The chemical problem at this site on calcium and integrin-binding family member 3 (isoform 2) is how to cover a broad patch of aromatic and aliphatic side chains while also accommodating the charges and exposed backbone around it. The starting binder is a 94-residue, three-helix miniprotein. All structures and binding outcomes here are computed, not measured.

Target: MGNKQTVFTHEQLEAYQDNPFRQRIAQVFSEDGDGHMTLDNFLDMFSVMSEMAPRDLKAYYAFKIYDFNNDDYICAWDLEQTVTKLTRGGLSAEEVSLVCEKVLDEADGDHDGRLSLEDFQNMILRAPDFLSTFHIRI

Starting binder: SEEFKAFKKLQLKAAKSQIEQMEEFAERLKGNPYLLKIAEEDLEKARKYYKKAKEVPDEESDETWRILGEAVMQALSALQGLGMLIMIMEALNN

Co-folded model of the target and the binder:
């Protein structure tokens, strides 16, 4: 079986520094989940991103983008991966854990240590700046 | 080719709108220079893809379709990342 090295090449470091949402957005809006977007898939995406789209619809797609393991929950693992990747690995483990604990404390309404779609929807209702980022003015 | 011209117009408008939104929201990160630097790097990458997309000719090809789509995807992903960076900064500040 292949070599499991933890050493990063220059190309791997550049990929690690990439914003993790580029491919996730393409996967979520493509019909096959493969990230290959047709014109119709782009139009569907623009419809969701439009100012007129319902907040529940925006929340559903945002949830799918952050559910990296596609298990219909945003667990502590998903959050830790998201925070680490977005900050380019520059936060300590304690800082990552603190951020994730605060997000879960505020959003995890049933206290099961993960966010359901309902938990996520309630969280973004209290974070209006976040919803504004899920909007294309066209 | 009319479909391509309409696609080009829409993709350029969307990418530009997302970049402008990033410029507005990046101000929220000025309290954390490290996170602001990340947002500015993503913004500059989105601008680079947008510039390349603006220079695409009206002649339709697999390459021109891809370049236009990529400009929107890079801008949108950067804006989504920025929203999360603001949340991260607020969590660290509490």
């Amino acid at each position: 079986m292949g070599n499991k090295q933890t050493v990063f090449t220059h190309e791997q470091l550049e990929a690690y520094q990439d914003n993790p949402f580029r491919q996730r957005i393409a996967q979520v809006f493509s019909e096959d989940g493969d990230g290959h977007m047709t014109l119709d898939n782009f139009l569907d995406m623009f419809s969701v991103m439009s100012e007129m789209a319902p907040r529940d619809l925006k929340a559903y797609y945002a949830f799918k983008i952050y559910d990296f393991n596609n298990d219909d929950y945003i667990c502590a693992w998903d959050l830790e991966q998201t925070v680490t990747k977005l900050t380019r690995g520059g936060l300590s483990a304690e800082e990552v854990s603190l951020v994730c604990e605060k997000v879960l404390d505020e959003a995890d309404g049933d206290h099961d240590g993960r966010l359901s779609l309902e938990d996520f929807q309630n969280m973004i209702l209290r974070a209006p700046d976040f919803l504004s980022t899920f909007h294309i003015r066209i | 080719s009319e479909e391509f011209k309409a696609f080009k117009k829409l993709q350029l408008k969307a990418a530009k709108s997302q970049i402008e939104q990033m410029e507005e929201f990046a101000e929220r990160l000025k309290g954390n220079p490290y996170l602001l630097k990340i947002a500015e790097e993503d913004l500059e990458k989105a601008r680079k893809y947008y510039k390349k997309a603006k220079e695409v000719p009206d002649e339709e090809s697999d390459e021109t379709w891809r370049i236009l789509g990529e400009a929107v995807m890079q801008a949108l992903s950067a804006l989504q990342g920025l929203g999360m960076l603001i949340m991260i900064m607020e969590a660290l500040n509490n």

Residues with a letter and number, such as F46, belong to the target, while numbered positions belong to the binder. Each mutant is compared with the working design, meaning the best so far.

## Mutant 1

With F to Y at position 25, D to K at 42 and L to F at 85, binding is likely to be far poorer. The original residues touch T133, pair with R88 and touch L86, respectively. The mutant has no reliable docked model, though lysine facing R88 is a plausible source of repulsion.

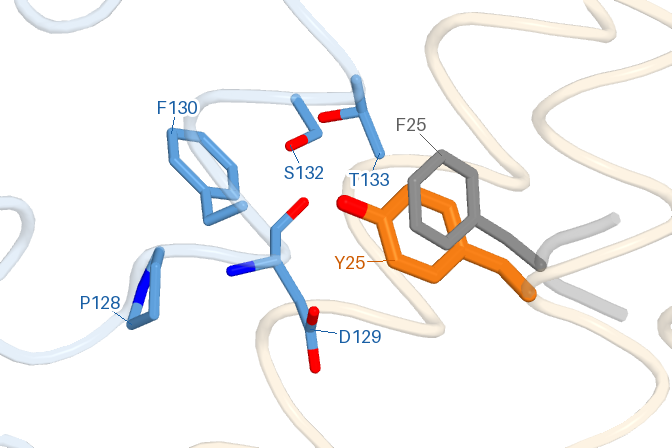
F to Y at position 25, overlaid on the earlier pose near D129, F130 and T133, with the old side chain gray, the new one orange and target residues blue. Here and below, any dashes link polar atoms that lie close in one sampled model; some don't hold up in repeat predictions, and the text doesn't count them.

## Mutant 2

L to M at position 10 plus I to F at 38 gives a large predicted loss in affinity. The leucine rests on F46, and the isoleucine on T87 and R88. Phenylalanine may be too bulky there, but without a dependable pose that is a guess.

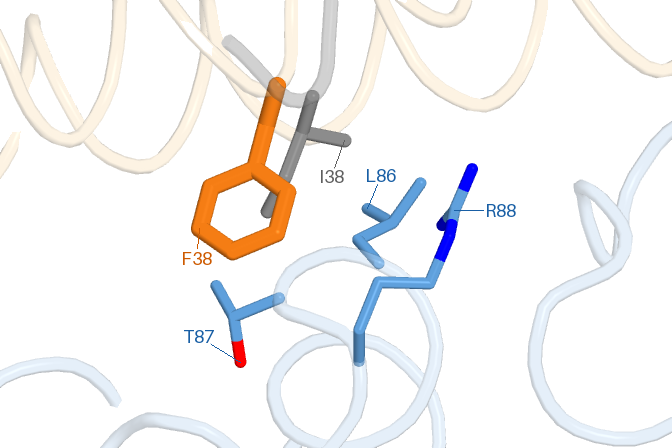
I to F at position 38, overlaid on the earlier pose beside L86, T87 and R88.

## Mutant 3

Together, E to K at position 24, M to L at 73 and Q to R at 80 weaken the predicted interaction. Lysine gives up the salt bridge to R137. Leucine keeps I25 and M45 but no longer reaches R22, A26 or F42. Arginine stays against F21 but loses F134 and the hydrogen bond to the T133 backbone. Any of these could contribute.

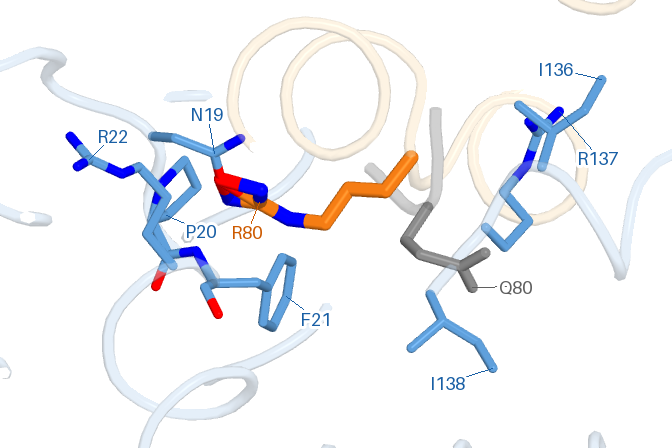
Q to R at position 80, with N19, F21, R22 and I136.

## Mutant 4

With F to N at position 7 and L to I at 79, binding is likely to be comparable. Asparagine keeps L39 and loses F42, while isoleucine still touches T133. The valine at 72 picks up F42, which may compensate. The starting binder remains the working design.

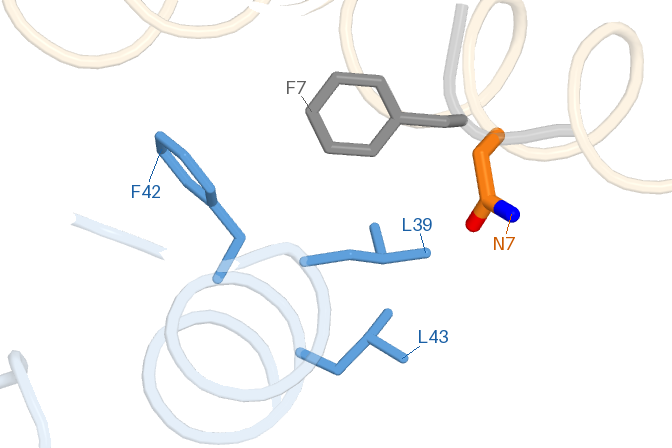
F to N at position 7, with L39, F42 and L43.

## Mutant 5

Modelling Q to R at position 21, R to E at 28 and Y to E at 34 gives a large loss in affinity. The original residues hydrogen-bond to the H135 backbone, pair with D129, and lie against T87 and G90, respectively. No convincing pose emerges, but I suspect repulsion, since arginine would sit near R137 and glutamate near D129.

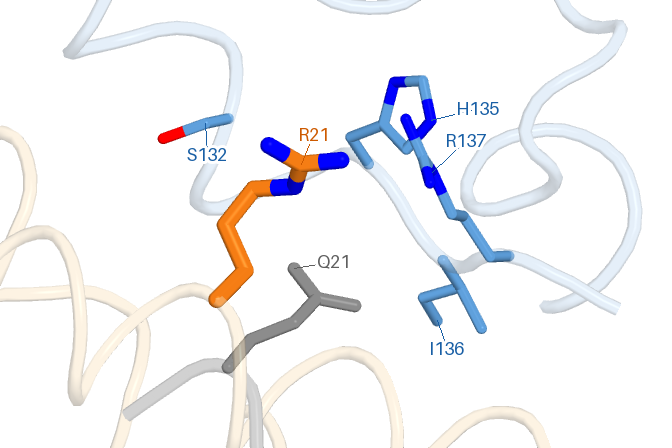
Q to R at position 21, with S132, H135 and R137.

## Mutant 6

S to K at position 17, Q to K at 18 and M to I at 73 make the predicted interaction weaker. Position 17 trades its hydrogen bond to the R137 backbone for contact with I138. Position 18 leaves I136 and bonds to the backbone of S132, T133 and H135. Isoleucine gains M37 but loses I25 and A26. As with leucine, a branched replacement may fit this pocket less well than flexible methionine.

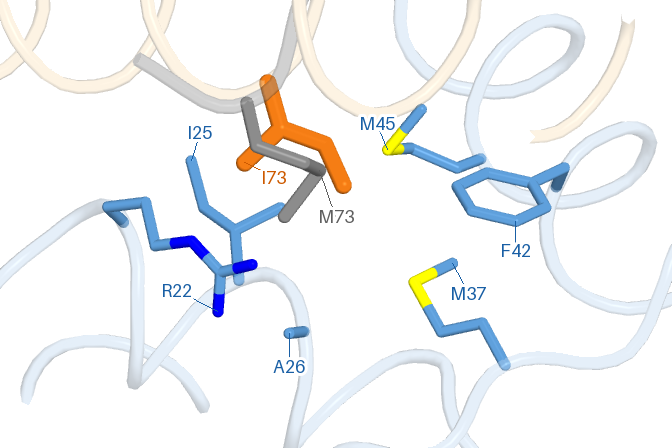
M to I at position 73, with R22, I25, A26, M37, F42 and M45.

## Mutant 7

With D to T at position 42 and M to R at 84, binding is likely to be much poorer. Threonine cannot form the salt bridge to R88, and arginine brings a charge to where methionine sits among F21, Y66 and L86. Burying that charge could be costly, although there is no trustworthy pose to check.

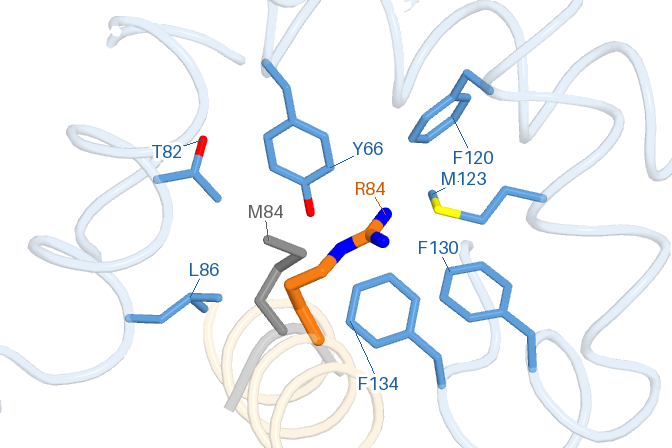
M to R at position 84, with Y66, L86, F130 and F134.

## Mutant 8

Q to E at position 21 plus K to N at 45 leaves predicted affinity about the same. Glutamate exchanges the H135 backbone hydrogen bond for a salt bridge to R137, while asparagine drops the salt bridge to D18. These may offset each other, or both may matter little. Neither is kept.

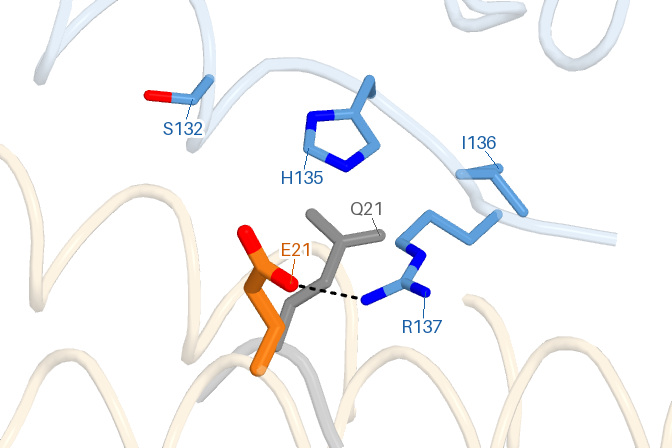
Q to E at position 21, with H135 and R137.

## Mutant 9

K to S at position 13 and M to W at 87 weaken the modelled interaction. Serine no longer reaches I138. Tryptophan keeps F130 and adds M123 and A127, so more contact does not guarantee a better design. The contacts don't settle which mutation is responsible.

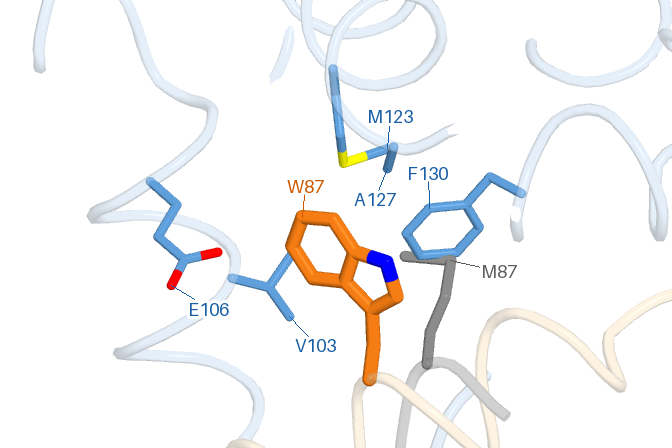
M to W at position 87, with M123, A127 and F130.

## Mutant 10

With D to E at position 42, E to D at 70 and L to V at 76, binding is likely to be better. The acids keep their salt bridges, to R88 and R22 respectively. Valine retains M49 but releases I25 and M45, and position 72 gains F42. Perhaps the smaller side chain lets the third helix settle closer, or the acids now have better lengths. All three mutations go into the working design.

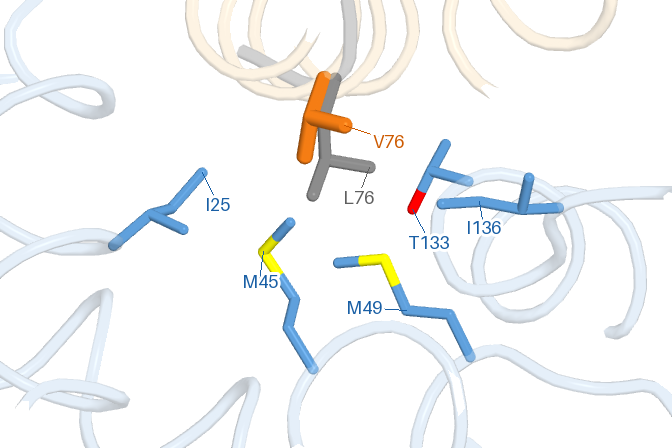
L to V at position 76, with I25, M45 and M49.

## Mutant 11

I to V at position 38 plus V to R at 72 produces a predicted loss in affinity. Position 38 keeps R88 but loses T87. Arginine keeps F46 but loses F42, and the first helix's contacts shift, with position 10 leaving F46. A long, charged side chain probably suits this aromatic patch poorly.

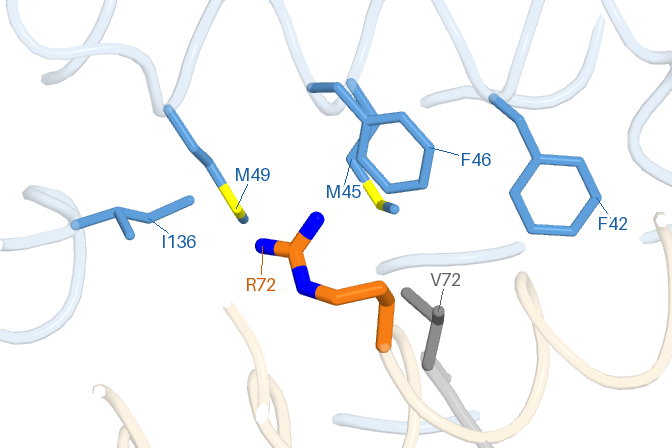
V to R at position 72, with F42, M45, F46 and M49.

## Mutant 12

Against the working design, L to Y at position 10, S to L at 17 and Y to W at 49 make the predicted interaction weaker. Tyrosine holds I138 but loses F46. Leucine touches R137 without serine's hydrogen bond to its backbone, a bond that lysine also lost. Position 49 contributes little contact either way, so I suspect the other two.

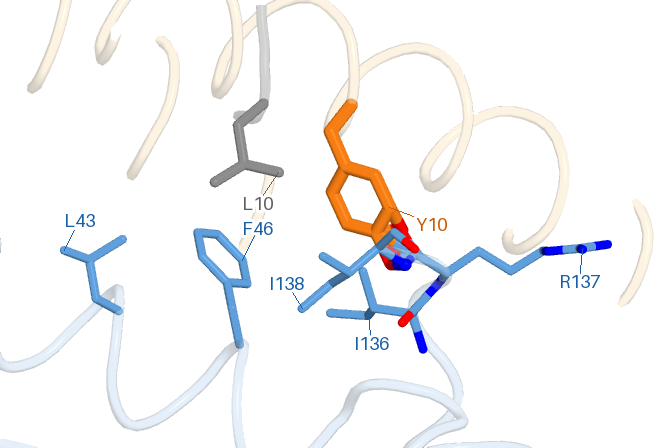
L to Y at position 10, with L43, F46 and I138.

## Mutant 13

With Y to R at position 34 and S to Q at 77, binding is likely to be far poorer. Arginine trades the T87 backbone hydrogen bond for one to G90 and pairs with E95. Glutamine keeps R22 but loses F21 and the backbone hydrogen bond to N19, while position 80 also leaves F21. This suggests that position 77 has little spare room.

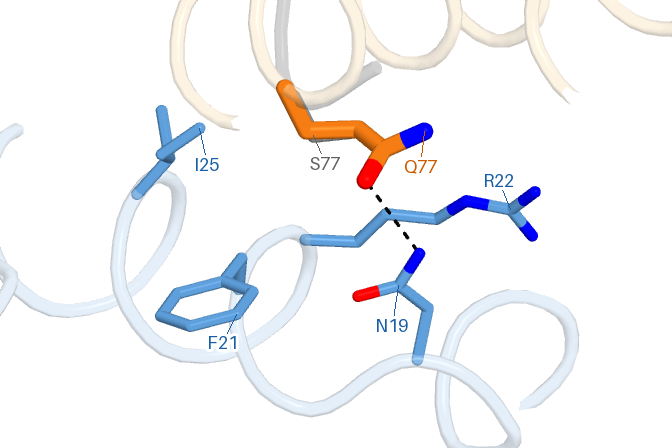
S to Q at position 77, with N19, F21 and R22.

## Mutant 14

Modelling A to S at position 14, S to D at 77 and L to V at 79 gives a large loss in affinity. Position 14 leaves F46, and valine only grazes T133. Aspartate pairs with R22, but position 70 loses its own salt bridge there, so the acids may compete. Like glutamine, aspartate loses N19 and F21.

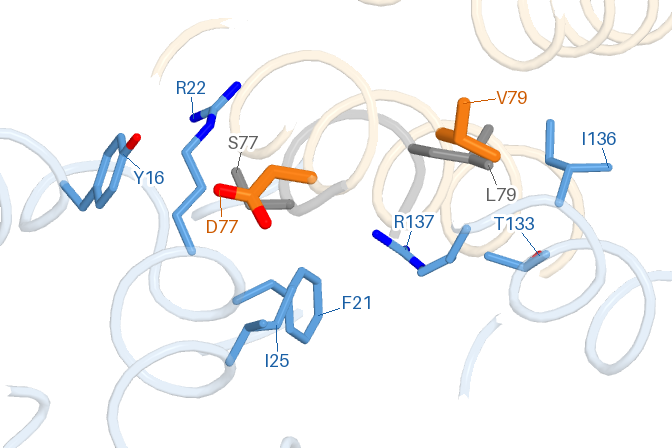
S to D at position 77 and L to V at 79, with F21, R22 and T133.

## Mutant 15

Q to H at position 21 and F to R at 25 weaken the predicted interaction. Histidine loses the H135 backbone hydrogen bond and finds no lasting replacement. Arginine hydrogen-bonds to S132 in place of phenylalanine's packing on T133. Further along the helix, position 7 leaves L39 and F42 and position 10 leaves F46, hinting that the whole helix shifts.

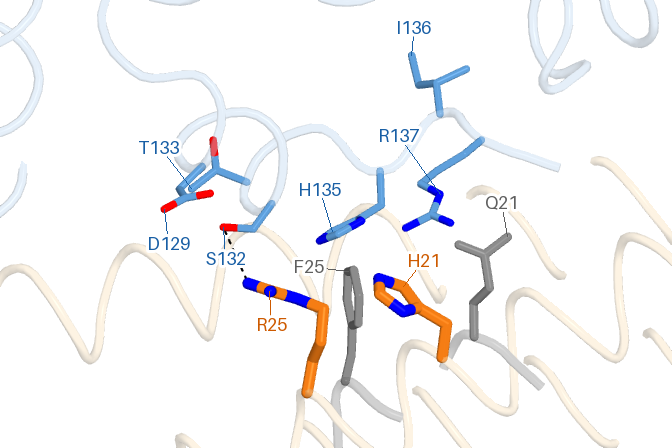
F to R at position 25 and Q to H at 21, with S132, T133 and H135.

## Mutant 16

With Q to F at position 11 and M to R at 87, binding is likely to be better. Phenylalanine keeps F42 and F46 and adds L39, although position 7 gives up F42. An aromatic ring plausibly suits this greasy surface better than an amide. Position 87, on V103 in the working design, now lies against F130. Neither mutation is tested alone, and both are kept.

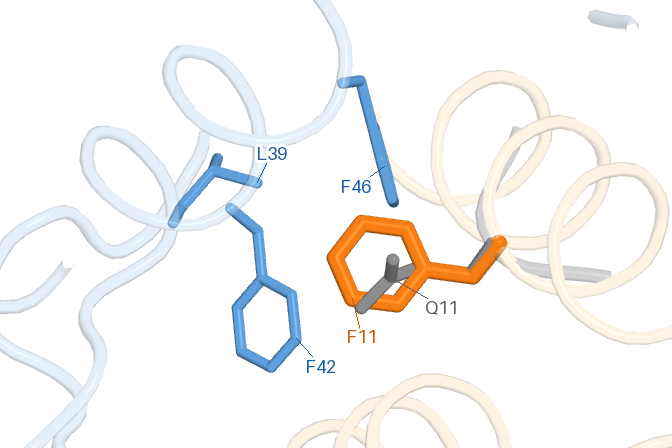
Q to F at position 11, with L39, F42 and F46.

## What the target wants

The best design overall is mutant 16, which carries F at position 11, E at 42, D at 70, V at 76 and R at 87. It has a confidently modelled interface and is predicted to bind far better than the start.

Its sequence: SEEFKAFKKLFLKAAKSQIEQMEEFAERLKGNPYLLKIAEEELEKARKYYKKAKEVPDEESDETWRILGDAVMQAVSALQGLGMLIRIMEALNN

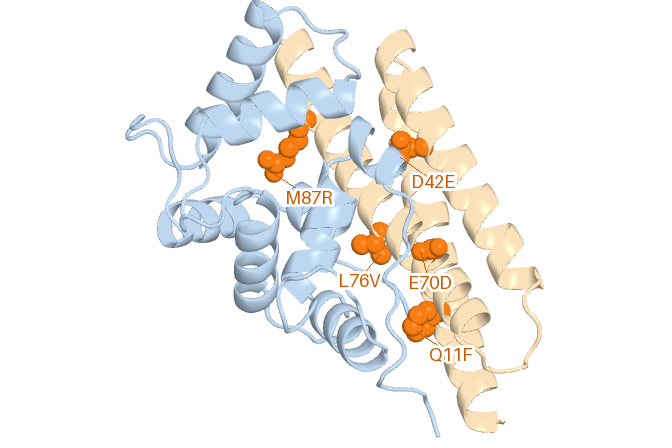
The final complex, with the target pale blue, the binder pale orange and side chains that differ from the start as orange spheres.

The predictions favor a nonpolar face over L39, F42, F46 and M49, with phenylalanine at position 11, leucine at 10, alanine at 14, valines at 72 and 76, and methionine at 73. Isoleucine at 38, methionine at 84 and aliphatic residues at 85, 88 and 92 extend the cover toward L86, T87 and V99, though 88 and 92 are untested.

They also favor serine at 77 beside F21, and hydrogen bonds to the target backbone from serine at 17, tyrosine at 34 and glutamine at 80. Acids at 42 and 70 complement R88 and R22, and arginine at 28 complements D129. Positions 7 and 45 appear more forgiving.

Because every mutant combines mutations, the warnings are inferences. The models argue against charge at 72 or 84, larger residues at 17 or 77, branched residues at 73, and reversing the charge at 28 or 42.